Side-chain swaps in a minibinder against a KTSC domain-containing protein

The surface that the binder covers on this KTSC domain-containing protein is mostly helical, with a strand and loops contributing, and it presents several arginines and tyrosines. The binder, a miniprotein of 86 residues, meets it mainly with its first and third helices. Every structure here is computed, and every binding outcome is inferred from those structures rather than measured.

Target sequence: MNMIPVRSSAICAIGYDSLTRRMQINFHDSGTYTFCRVPQRIFDGFLSASSKGTYYNRYIRDRYHC

Starting binder sequence: SREDEDLLFALDDVANAHEKDAGALPRVLRLARTVMEKAPSVRLYVAEALADFVEDAGASREDRLRVVEVLGRYVGRNPFTEEILR

Modelled complex:
């Protein structure tokens, strides 16, 4: 999947595959995590969020386990 | 916009809180209509959210037809109609 660099204190890059609904997040300090069954609206909101860390904690953390 | 995004997130919060409860569909639909009226830019995302809700809640055929009917008022042809009616 295509990883998009982002400006964030916690996150280096994010990527999404709309065909499989898989998302990857590359964290500065802990590496890359894969998330499954991620809706398009969640990724699009993530990409556009003013705070990636706040968005992650509210809408992604503890969800979309593979 | 930020306001449109906030409305979409409010819908998602309600839908996720009731994700296994088809009886919550009237409440979820009422909020979805409000979001689609106030935030035209997120209408396709609302359609995705409703498709996910009916799947997660195991909604009846009749409920799925109601969802498609409501969506039709705000979104023309869209990729979620067939998914919802399954």

On helix 1 of the starting binder, Leu8 and Asp12 meet target Arg41, Phe9 rests on target Tyr55 and Tyr59, and Asp13 pairs with target Arg58. Binder Asn16 and Glu19 reach target Arg63. On helix 3, Tyr45, Glu48, Ala49 and Asp52 gather around target Arg41. This design is the first running best.

In the first trial, the interaction made by the E5W variant is predicted to gain a great deal of strength. Binder Glu5 only grazes target Gly45, Ser48 and Tyr55, whereas tryptophan lies against target Asp44 and Gly45. Glycine leaves the helix backbone exposed, which probably suits a broad, flat ring. E5W is carried forward.

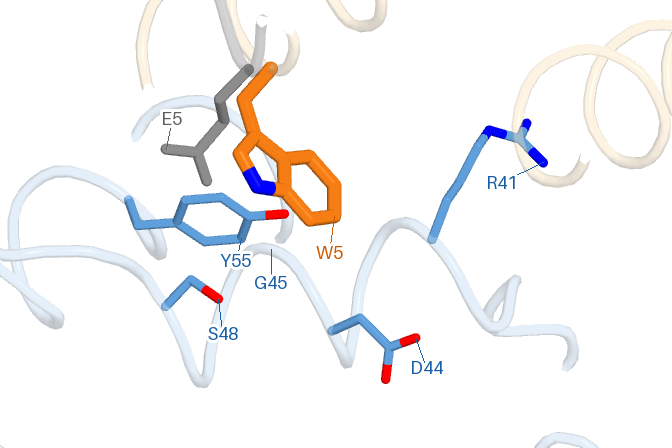
E5W, with the old side chain in gray, the new one in orange, and target Arg41, Asp44, Gly45, Ser48 and Tyr55 in blue. Each close-up shows one of several predicted models, with close polar atoms joined by dashes; the text follows the consensus of the predictions, so the two can differ.

Carrying W5K, the design is predicted to be a far weaker binder than the running best. The ring covering target Asp44 and Gly45 is gone, and no reliable bound arrangement emerges. Lysine could in principle pair with that aspartate, so coverage seems to matter more here than charge. Trp5 stays.

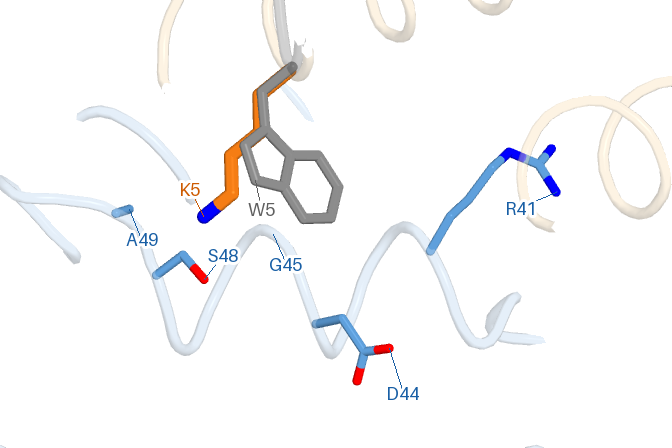
W5K, laid onto the earlier design's pose, near target Asp44, Gly45 and Ser48.

If we introduce Y45W, we can expect much looser binding. Binder Tyr45 sits against target Arg41 and Asp44 and hydrogen-bonds to the latter, while the variant cannot be placed with confidence. Tryptophan is still aromatic, but may be too bulky or hold its hydrogen-bond donor out of reach.

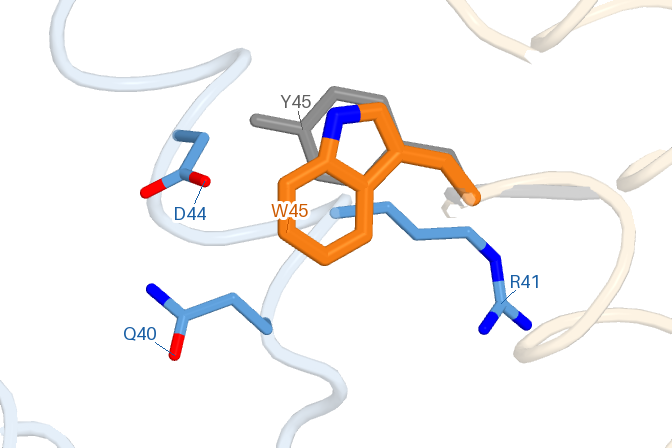
Y45W, overlaid on the earlier pose, with target Gln40, Arg41 and Asp44.

The computed binding outcome for Y45D, compared with the running best, is a large loss, and the pose is uncertain. Aspartate gives up the ring and the hydroxyl, and any attraction to target Arg41 may be offset by repulsion from target Asp44. The binder keeps Tyr45.

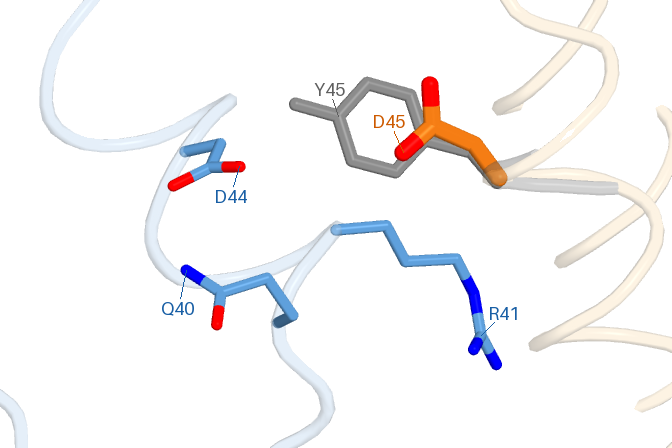
Y45D, overlaid on the earlier pose, beside target Gln40, Arg41 and Asp44.

The modelled interaction of the N16S variant loses much of its strength against the running best. Binder Asn16, on helix 1, only brushes target Arg63 in the current model, and the shorter serine holds no consistent contact. So small a change in contacts does not explain so large a loss.

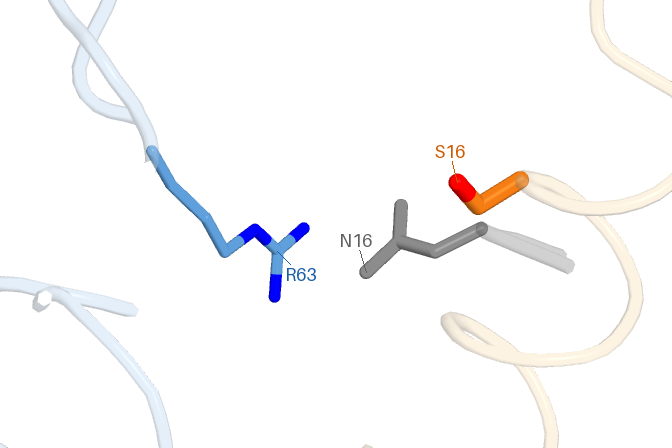
N16S beside target Arg63.

With E48P, the binder is expected to be far weaker than the running best. Binder Glu48 forms salt bridges with target Arg21 and Arg41, lies along target Pro39 and Gln40, and hydrogen-bonds to the target backbone at Gln40 and Arg41. Proline can make none of those polar contacts and may also distort helix 3. The variant finds no dependable pose.

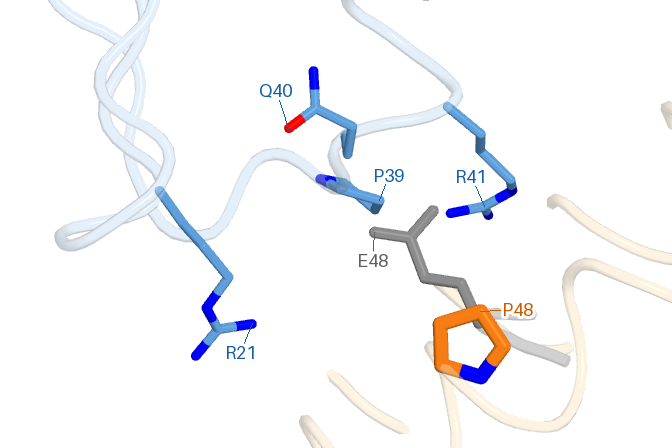
E48P with target Arg21, Pro39, Gln40 and Arg41.

If we introduce F9H, the prediction is tighter binding. Histidine keeps the contact that binder Phe9 has with target Tyr55 and Tyr59, and adds a hydrogen bond to Tyr55. A ring with polar nitrogens plausibly suits tyrosines, which offer both an aromatic face and a hydroxyl. F9H joins E5W in the running best.

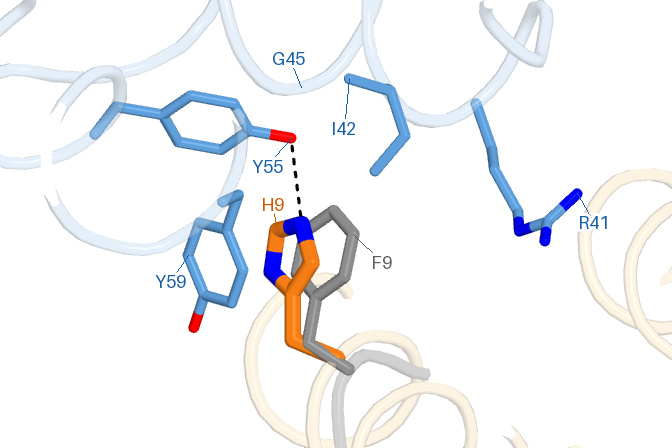
F9H among target Arg41, Ile42, Gly45, Tyr55 and Tyr59.

For E48L, set against this new running best, the predicted outcome is a heavy loss. Leucine is comfortable in a helix, yet the variant has no trustworthy placement. That points to the missing carboxylate, with its links to target Arg21, Arg41 and the nearby backbone, as the likely cause.

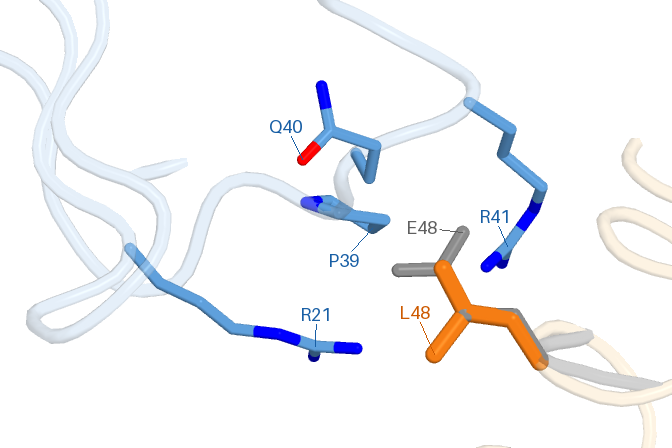
E48L, laid onto the earlier pose, with target Arg21, Pro39, Gln40 and Arg41.

The interaction made by the H9M variant is computed to fall far below that of the running best. Flexible methionine replaces the ring that rests on target Tyr55 and Tyr59, and is a poor hydrogen-bond partner. The pose is unresolved, but hydrophobicity alone appears insufficient here.

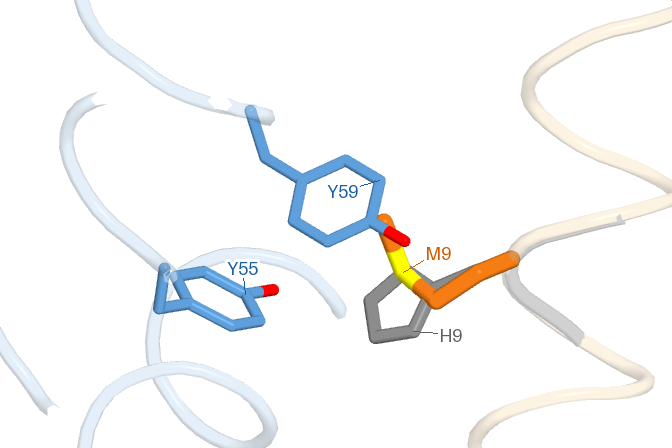
H9M, laid onto the earlier pose, with target Tyr55 and Tyr59.

Carrying Y45M, the design is predicted to bind far more weakly than the running best, and it settles into no clear pose. Methionine offers neither a flat face for target Arg41 nor a donor for target Asp44, and either absence could contribute.

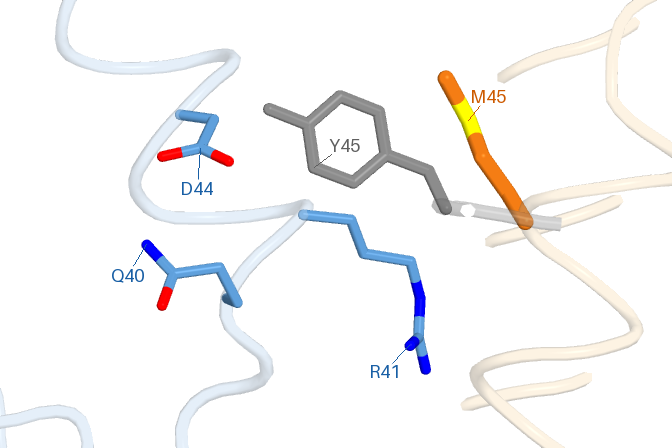
Y45M with target Gln40, Arg41 and Asp44.

If we introduce E48D, modelled binding becomes much looser. Aspartate retains the salt bridges to target Arg21 and Arg41, but loses the packing against target Pro39 and Gln40 and the hydrogen bonds to the target backbone. This trial separates charge from reach: glutamate's extra methylene seems to be what lets it serve the arginines and the backbone together. Glu48 stays.

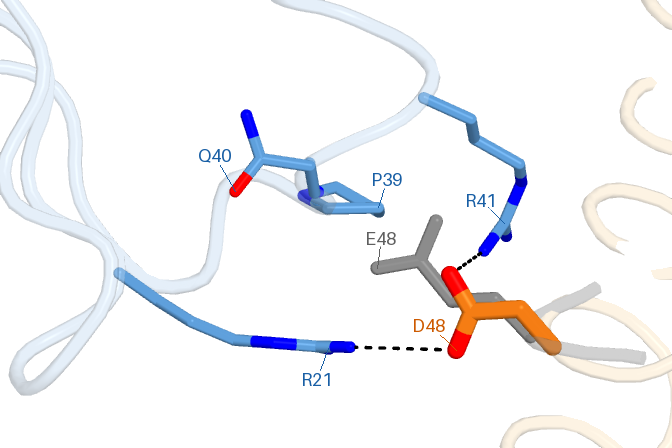
E48D with target Arg21, Pro39, Gln40 and Arg41.

The predicted outcome for Y45D, now tried on the running best that carries His9, is again a large loss with no convincing pose. The improvement on helix 1 apparently cannot make up for losing the tyrosine's contacts with target Arg41 and Asp44.

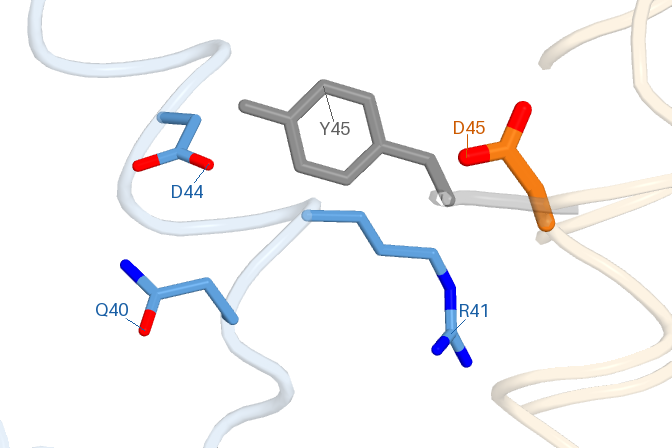
Y45D beside target Gln40, Arg41 and Asp44.

The D12E variant's interaction is expected to lose a great deal of strength against the running best. Binder Asp12 both nestles against target Arg41 and forms a salt bridge with it, whereas the variant cannot be reliably positioned. The charge is unchanged, so the longer side chain may simply overshoot a close fit.

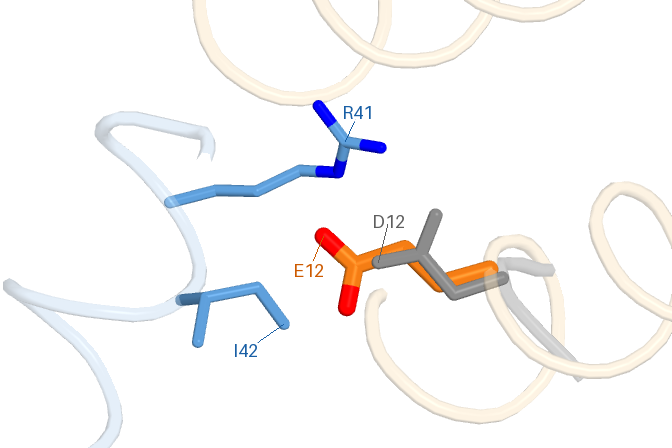
D12E, overlaid on the earlier pose, with target Arg41 and Ile42.

With H9E, the binder is modelled as far weaker than the running best, and its pose is in doubt. Glutamate could accept a hydrogen bond, but has no ring to set against target Tyr55 and Tyr59. Histidine and phenylalanine both fare better than methionine or glutamate, which suggests that the ring is the basic need and the hydrogen bond a bonus.

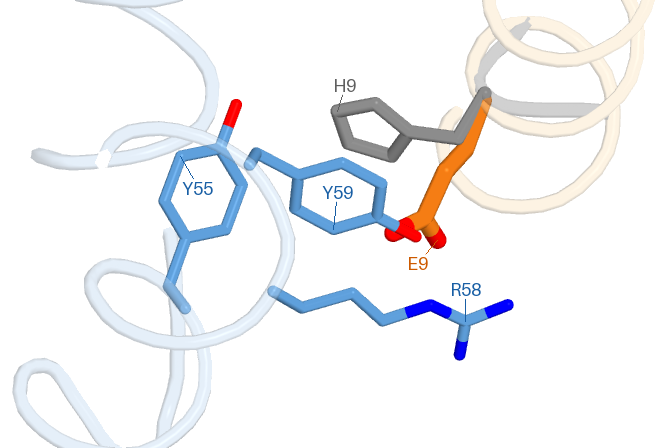
H9E, overlaid on the earlier pose, with target Tyr55, Arg58 and Tyr59.

If we introduce N16W, we can expect tighter binding. In the running best, binder Asn16 hydrogen-bonds to target Arg63. Tryptophan trades that bond for packing across target Ile42, Tyr59 and Arg63, and binder Trp5 now also touches target Ser48. The large ring probably covers nonpolar surface that asparagine and serine cannot reach. N16W is carried forward.

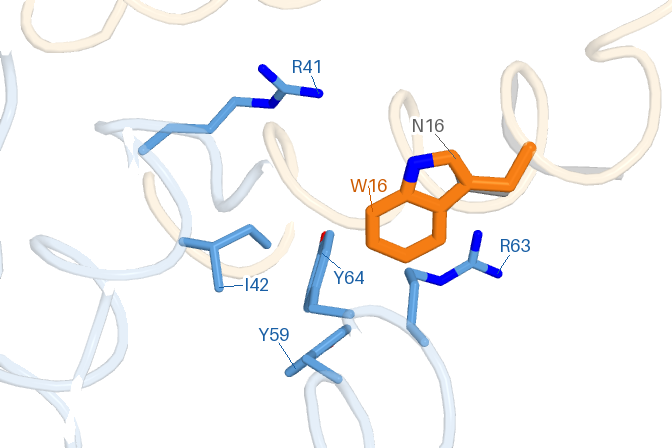
N16W among target Arg41, Ile42, Tyr59, Arg63 and Tyr64.

The computed outcome for E48L, against the running best that now includes Trp16, is once more a large loss without a credible pose. The added packing does not appear to replace the glutamate's salt bridges and backbone hydrogen bonds.

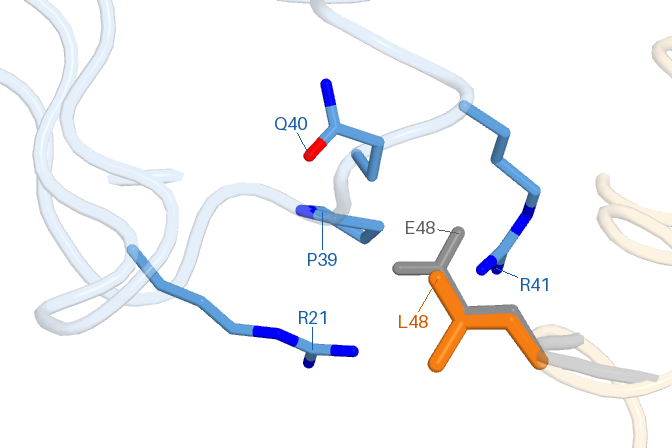
E48L, laid onto the earlier pose, beside target Arg21, Pro39, Gln40 and Arg41.

The interaction made by the D52Y variant is predicted to keep roughly the strength of the running best. Binder Asp52 forms salt bridges with target Arg21 and Arg41, while tyrosine leans on target Arg21, Arg37 and Pro39 and hydrogen-bonds to the backbone of Arg37. Elsewhere, binder Glu19, Asp56 and Glu83 gain salt bridges with target Arg63, Arg37 and Arg21, respectively. Binder Trp5 loses its contact with target Ser48, and binder Glu48 its bridge to target Arg21. These changes seem to cancel, and Asp52 stays.

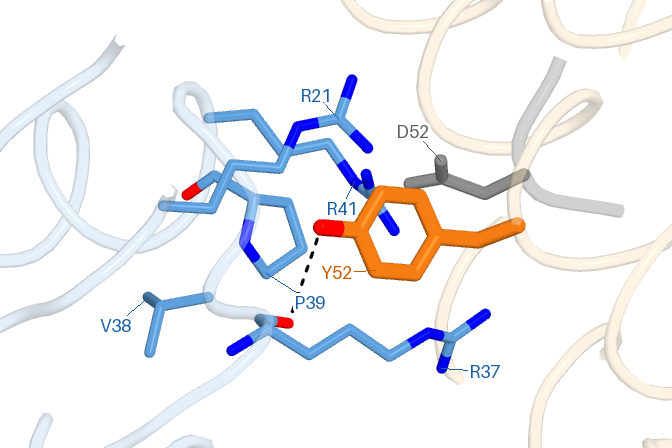
D52Y with target Arg21, Arg37, Val38, Pro39 and Arg41.

The best design overall carries E5W, F9H and N16W. It is predicted to bind far better than the start, and its interface is modelled with confidence.

Final binder sequence: SREDWDLLHALDDVAWAHEKDAGALPRVLRLARTVMEKAPSVRLYVAEALADFVEDAGASREDRLRVVEVLGRYVGRNPFTEEILR

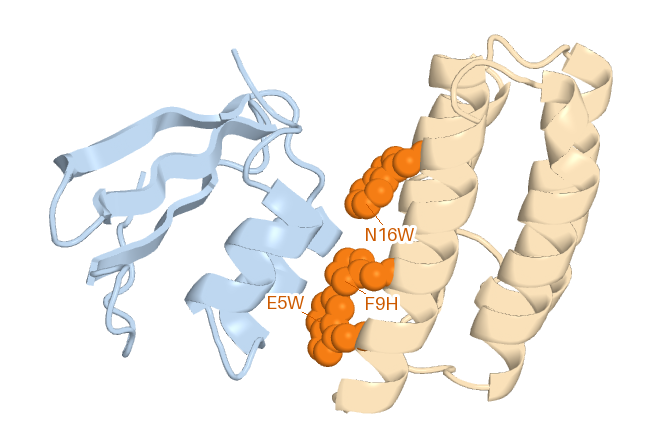
The whole final complex, with the target in pale blue, the binder in pale orange, and the side chains that differ from the start as orange spheres.

The predictions favor a binder that surrounds target Arg41 with closely fitted side chains. On the binder, that means a short acid at position 12, a glutamate at 48 that reaches the target backbone as well as the arginines, and a tyrosine at 45 that also hydrogen-bonds to target Asp44. Binder Leu8 and Ala49 touch the same arginine, though no trial tests them. Position 52 accepts aspartate or tyrosine about equally.

Along helix 1, the predictions favor rings: tryptophan at 5 over target Asp44 and Gly45, histidine at 9 against target Tyr55 and Tyr59, and tryptophan at 16 across target Ile42, Tyr59 and Arg63. They argue against giving up the rings at binder positions 5, 9 and 45, enlarging 45 to tryptophan, shrinking 16 to serine, or removing the carboxylate at 48. Even exchanging aspartate and glutamate at 12 or 48 is predicted to be costly, so at these positions the target appears to want a particular length as well as a negative charge.